Researcher: A lone histidine sits amid acidic side chains and tyrosines at the site on our target, a CdiI immunity protein domain-containing protein from Actinomycetes.

The target sequence is: MANIDSDGQLVYLARAYFHQDYDLEAPTPIDVVHTFRDDEPPADVELLKEELRSVVASHPSEDELALLWLKEADAAYDPRDDGLTMTEWFRQMLGALSQATG

The starting 71-residue minibinder is: SPVTEREKREIREDVERLRRYGEVRDVRELFEKYAGDEDKLRFFRRTFYKILPGFEEFIEEFERVKEEYRR

This is the structural model for those sequences.
Amino acid sequence: MANIDSDGQLVYLARAYFHQDYDLEAPTPIDVVHTFRDDEPPADVELLKEELRSVVASHPSEDELALLWLKEADAAYDPRDDGLTMTEWFRQMLGALSQATG
Amino acid sequence: SPVTEREKREIREDVERLRRYGEVRDVRELFEKYAGDEDKLRFFRRTFYKILPGFEEFIEEFERVKEEYRR
């Protein structure tokens, strides 16, 4: 797995949005991602999409994604508690960011 | 209520001062300034991680203070 960019948008999403009280940001984890899409500059949304595409394109293992999301990015939400694989979660985030607001 | 542009500017200036001149112990005081207003605290949290992502000591202190004020 490539080194995570500590100044990138994925780390920012994880720390600023998926903090310990992320359930106060939105009703569901995917709605937290919608909040990022809606509240952040369009250029930063595009950067996050590029980061997510790059991660997915590297064909990471489930363990690599869990390390990336939970440990390196320090997100407080573990998608596996909702029955998702890490790959499914990363693809859901990319999908949510690619939807028009509304 | 939504955070005004003046309030956003104030929050950005506060975090930038922390980055340039602050000490780790100053994180708590700044957090306490905004903790009473959930909209300001949300914007402050976002601003903190945008300006200070590589400053591990500040991040660690911020997380500690956050946990004390959780819920």
């Amino acid at each position: 797995m490539a080194n995570i960019d500590s100044d990138g948008q994925l780390v920012y999403l994880a720390r600023a949005y998926f903090h310990q009280d992320y359930d106060l940001e939105a009703p569901t984890p995917i709605d937290v991602v919608h909040t990022f899409r809606d509240d952040e500059p369009p250029a930063d949304v595009e950067l996050l999409k590029e980061e997510l595409r790059s991660v997915v394109a590297s064909h990471p293992s489930e363990d690599e994604l869990a390390l990336l999301w939970l440990k390196e990015a320090d997100a407080a939400y573990d998608p596996r508690d909702d029955g998702l694989t890490m790959t499914e979660w990363f693809r859901q985030m990319l999908g949510a960011l690619s939807q028009a607001t509304g | 209520s939504p955070v005004t542009e003046r309030e956003k500017r104030e929050i950005r200036e506060d975090v930038e001062r922390l980055r340039r001149y602050g000490e780790v112990r100053d994180v708590r005081e700044l957090f306490e300034k905004y903790a009473g207003d959930e909209d300001k605290l949300r914007f402050f949290r976002r601003t903190f991680y945008k300006i200070l992502p590589g400053f591990e000591e500040f991040i660690e202190e911020f997380e500690r203070v956050k946990e004390e004020y959780r819920r």

How do they meet?

Modeller: Every structure and outcome here is a computational prediction, not a measurement. On binder helix 3, R42, R45 and R46 form salt bridges with target E25, and R45 also hydrogen-bonds to that histidine, H19. Binder R46 additionally pairs with target D39, K50 pairs with E40 and D44, and Y49 lies against Y12, R15 and A16. Near the binder's end, R70 and R71 pair with target D21. This design is our first reference.

Researcher: All mutations are in the binder. What does the first round, V3P+F48L+K66W, do?

Modeller: It ranks far worse. Loop residue V3 and helix 3's F48 have no lasting target contact, while K66 on helix 4 only grazes target H19. The variant cannot be placed reliably, and those sparse contacts don't explain why.

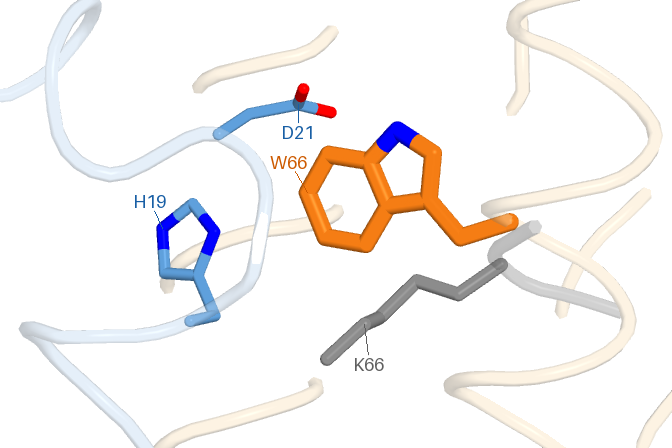
K66W overlaid on the earlier pose near target H19 and D21, with the old side chain gray, the new one orange and target residues blue. Here and below, any dashes link polar atoms that lie close in one sampled model; some don't hold up in repeat predictions, and the text doesn't count them.

Researcher: And G54N, in the loop after helix 3?

Modeller: It comes out behind in the prediction. The glycine has no regular partner, and the variant's placement is uncertain, so contacts offer no explanation.

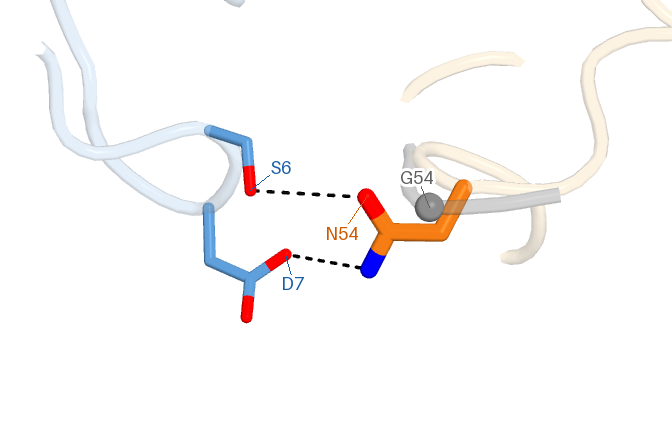
G54N beside target S6 and D7.

Researcher: What about R42F, on helix 3?

Modeller: The modelled interaction gets much weaker. Phenylalanine cannot keep arginine's salt bridge to target E25, and no dependable arrangement emerges. This design may need that charge pair.

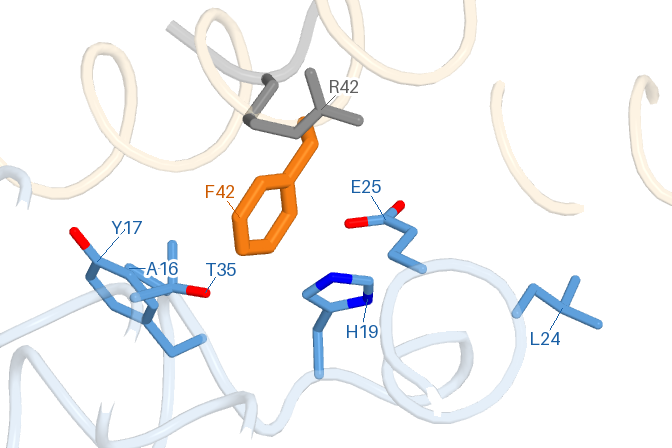
R42F with target residues including H19, L24 and E25.

Researcher: How does R19K+V24P+R42L fare?

Modeller: It ranks worse, with no settled position on the target. Binder R19 and V24, on helices 1 and 2, have no persistent contacts to lose. Leucine removes the bridge to target E25, a plausible cause, though not an isolated one.

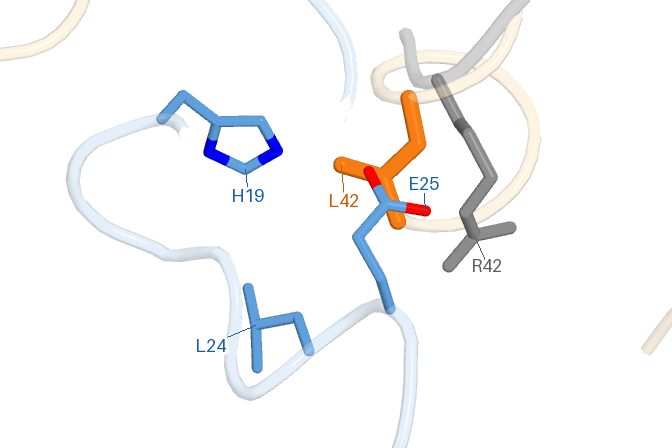
R42L near target H19, L24 and E25.

Researcher: What happens with R45Y+P53A+Y69F?

Modeller: It falls far behind in the prediction, and its docking is unclear. Tyrosine lacks the charge that R45 offers target E25. In the reference, loop residue P53 rests against target D7 and makes a backbone hydrogen bond to R15, while binder Y69 has no stable partner. The blame can't be divided.

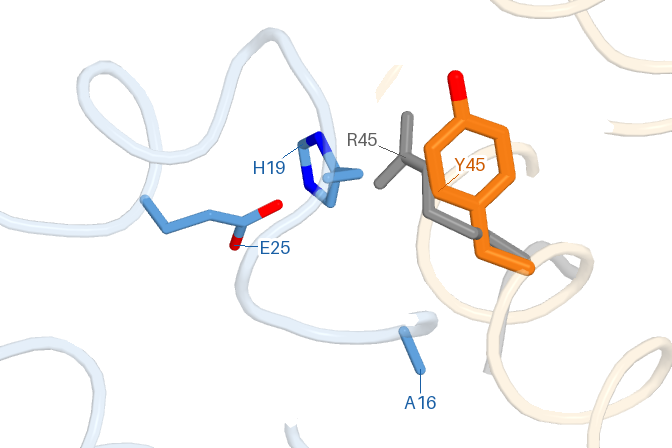
R45Y with target A16, H19 and E25.

Researcher: And R46Y+P53T+R70K?

Modeller: That ranks much worse, without a trustworthy pose. Lysine keeps a positive charge for target D21, but tyrosine cannot reproduce R46's bridges to target E25 and D39. That loss may matter, although the loop changes too.

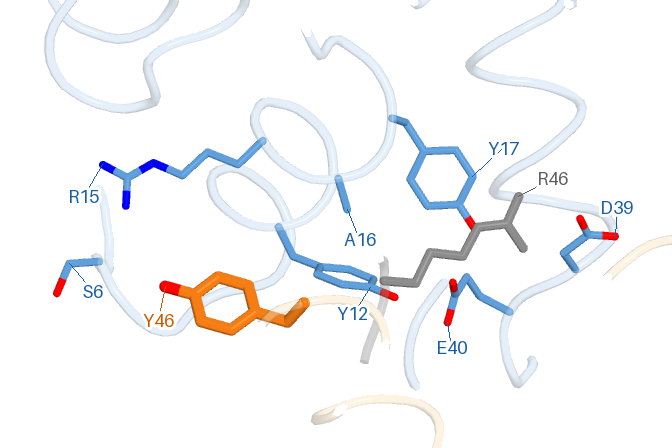
R46Y among target Y12, Y17, D39 and E40.

Researcher: What does R46N+K50R+E56K give?

Modeller: A far weaker modelled interaction, with no reliable geometry. Short, neutral asparagine seems poorly suited to R46's acidic partners. Arginine preserves K50's charge but alters its shape, and E56K puts a positive charge near target R15. Any of these could contribute.

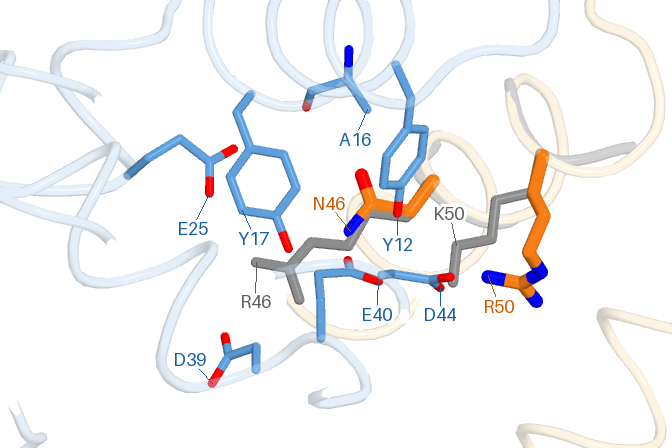
R46N and K50R overlaid on the earlier pose, with target Y12, Y17, E25, D39, E40 and D44.

Researcher: How about R42F+G54N+K66Y?

Modeller: It comes out far ahead in the prediction and becomes the reference. F42 trades a salt bridge for packing against target H19, L24 and E25. N54 gains a hydrogen bond to target D7, and Y66 gains one to D21, where lysine merely brushed H19. Binder R45 gives up its hydrogen bond to H19 and bridge to E25, and now hydrogen-bonds to the backbone of target R15.

An aromatic ring suits a surface of histidine, leucine and glutamate's carbon stem, while tyrosine's hydroxyl suits a carboxylate. Yet R42F and G54N each lose alone, so the benefit appears to depend on the combination. K66Y has no separate test.

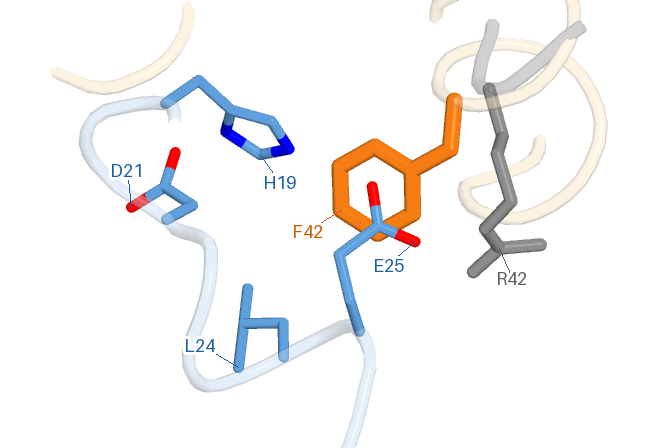
R42F with target H19, D21, L24 and E25.

Researcher: From that reference, what does R45M+Y49Q+E67H do?

Modeller: It ranks far worse and has no convincing placement. Methionine cannot make R45's bond to the target backbone, and glutamine removes the ring lying against target Y12, R15 and A16. On helix 4, E67's hydrogen bond to target Q20 is also at risk.

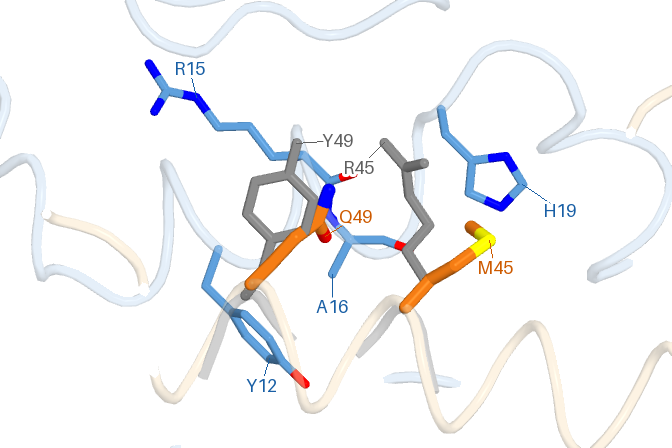
R45M and Y49Q overlaid on the earlier pose, with target Y12, R15, A16 and H19.

Researcher: And R45N+K50L+P53R?

Modeller: The prediction puts it far behind, with its position unresolved. Asparagine probably lacks R45's reach, and leucine cannot replace K50's charge between target E40 and D44. P53 only skims target D7, but its replacement could also matter.

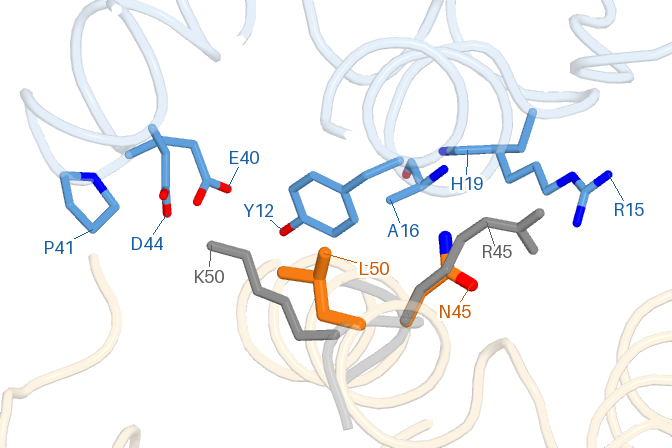
K50L and R45N overlaid on the earlier pose, with target Y12, R15, H19, E40 and D44.

Researcher: What comes of E29R+F42R+Y66W?

Modeller: The modelled interaction gets weaker. Position 29, on helix 2, stays without a regular partner. W66 keeps the hydrogen bond to target D21 and adds packing on H19. R42 retains only E25 among the phenylalanine's target partners, so reduced packing there is a likely cost.

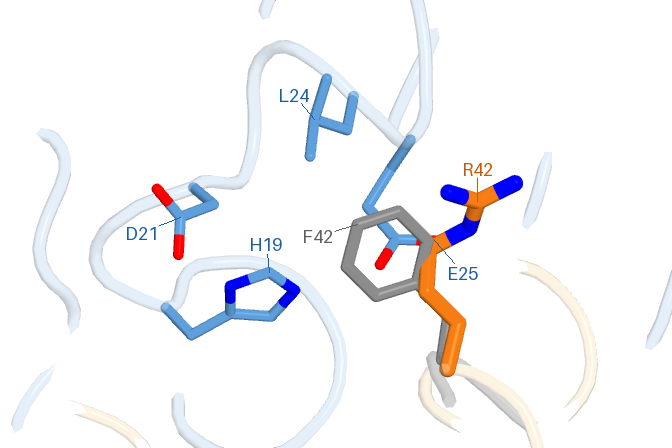
F42R beside target H19, D21, L24 and E25.

Researcher: What about R45I alone?

Modeller: It ranks far worse. Isoleucine still sits against target A16 and H19, but the hydrogen bond to R15's backbone disappears. Elsewhere, binder N54 gains a bond to target S6, and binder E63 approaches the like-charged target D74. I infer that nonpolar packing is insufficient at 45, and that arginine's long reach and polar tip matter.

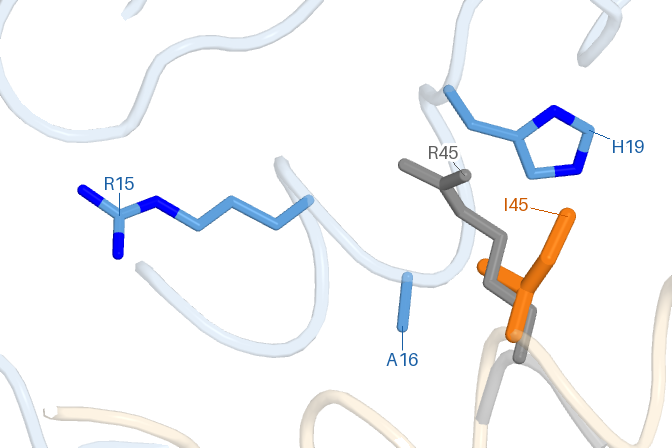
R45I with target R15, A16 and H19.

Researcher: How does the round with F42L+Y49L+R70S go?

Modeller: It comes out far behind in the prediction. L42 keeps target E25 but loses H19 and L24, while L49 retains tyrosine's partners with a smaller side chain. S70 loses the hydrogen bond to target Q20 and the salt bridge to D21, and binder R45 slips off target A16. Several losses probably add up.

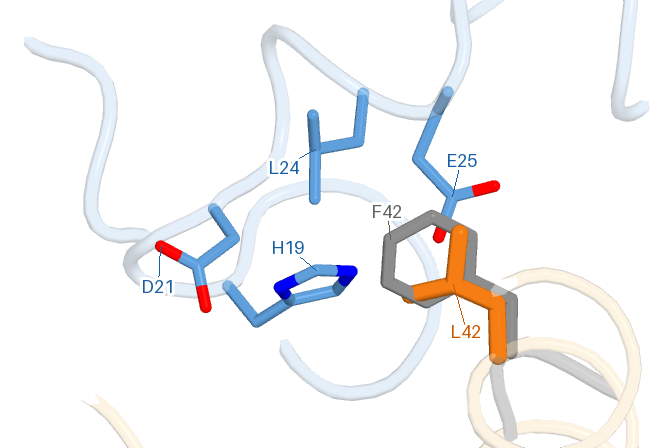
F42L near target H19, D21, L24 and E25.

Researcher: And F42R+E60R+E67R?

Modeller: This one ranks worse. R42 restores the bridge to target E25 but gives up H19 and L24. R67 loses glutamate's hydrogen bond to target Q20, and position 60 stays unengaged. New contacts from binder R46 to target Y12 and binder N54 to target S6 apparently don't compensate.

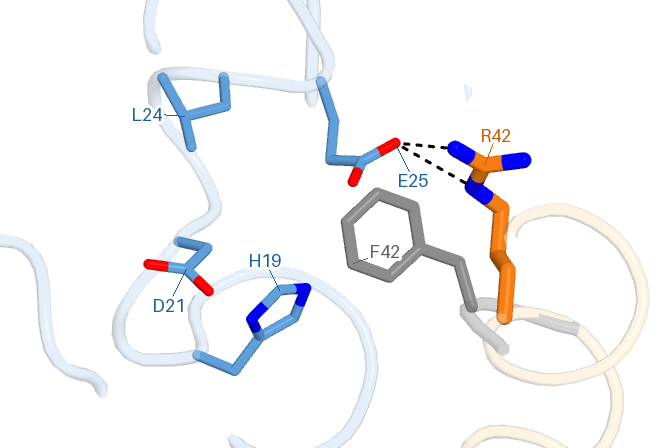
F42R with target H19, D21, L24 and E25.

Researcher: What does P53V do by itself?

Modeller: It ranks about level, so the reference stays. Valine sits more fully against target D7 than proline does, but binder N54 loses its hydrogen bond to that residue. The effects may cancel.

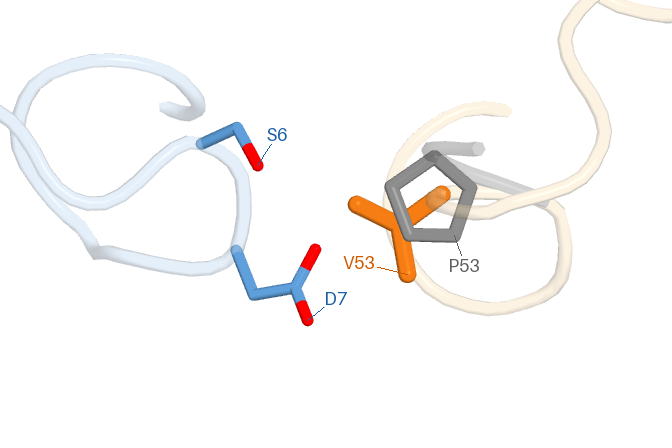
P53V beside target S6 and D7.

Researcher: And V24P+E38R+P53V?

Modeller: The modelled interaction gets stronger, and all three mutations enter the reference. On helix 3, R38 lies against target L24, which glutamate hardly reached; arginine's longer carbon stem may help. V53 only brushes target S6 and D7, and binder position 24 still has no lasting contact. No single mutation can take the credit.

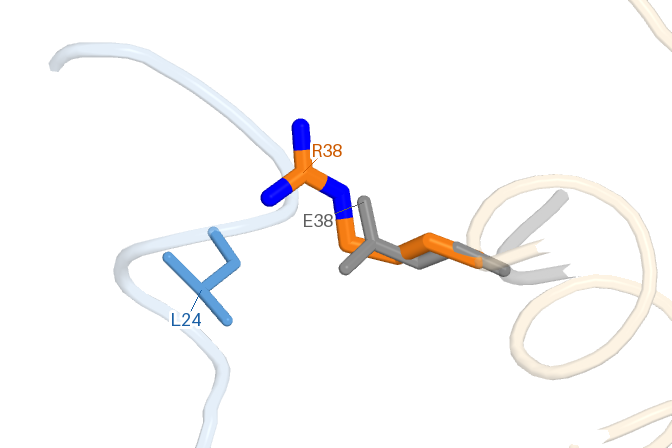
E38R next to target L24.

Researcher: What about F48I, on helix 3?

Modeller: It comes out ahead in the prediction and is carried forward. Neither side chain consistently touches the target, so contacts don't explain the gain. A change in the binder's own packing is one possibility.

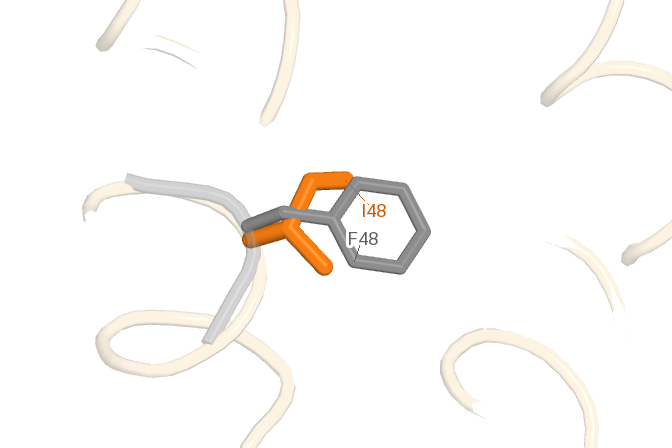
F48I, with no target residue close enough to be drawn.

Researcher: How does R45S+R46M+K50E compare?

Modeller: It ranks far worse, and no credible pose emerges. Serine is probably too short for R45's bond to the target backbone. Methionine cannot form R46's bridges to target E25 and D39, and E50 would face target E40 and D44 with a repelling charge.

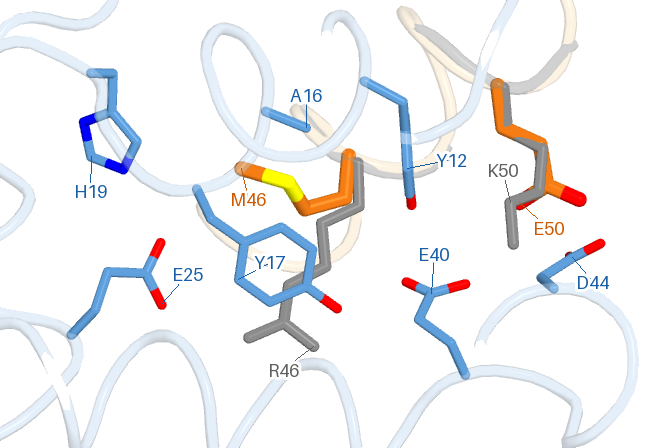
R46M and K50E overlaid on the earlier pose, with target Y12, Y17, E25, E40 and D44.

Researcher: Which design is best overall?

Modeller: The one carrying V24P+E38R+R42F+F48I+P53V+G54N+K66Y. It ranks far better than the start, with a confidently predicted interface.

Its sequence is: SPVTEREKREIREDVERLRRYGEPRDVRELFEKYAGDRDKLFFFRRTIYKILVNFEEFIEEFERVYEEYRR

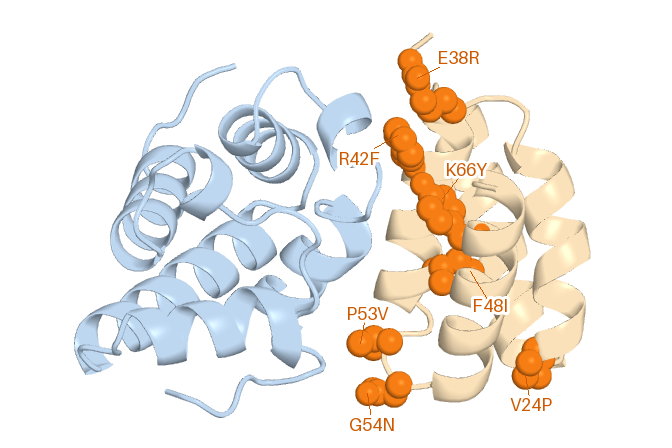
The whole final complex, with the target pale blue, the binder pale orange and side chains that differ from the start as orange spheres.

Researcher: So what does this target want from a binder?

Modeller: The predictions favor a helix 3 that combines long positive side chains with aromatic rings. The clearest case is R45, which reaches the backbone of target R15 while lying against A16 and H19. Binder R46 pairs with target E25 and D39, K50 pairs with E40 and D44, and Y49 covers Y12, R15 and A16, though those three are only tested alongside other mutations. Binder F42 covers target H19, D21, L24 and E25, with R38 also against L24, but the ring is favored only in combination.

On helix 4, the predictions favor polar partners for target Q20 and D21: hydrogen bonds from Y66 and E67, and a salt bridge from R70. Beside target D7, binder position 53 accepts proline or valine. The predictions argue against a purely nonpolar residue at 45, and against combinations that strip positive charge from 46 and 50 or shrink the side chains at 42, 49 and 70.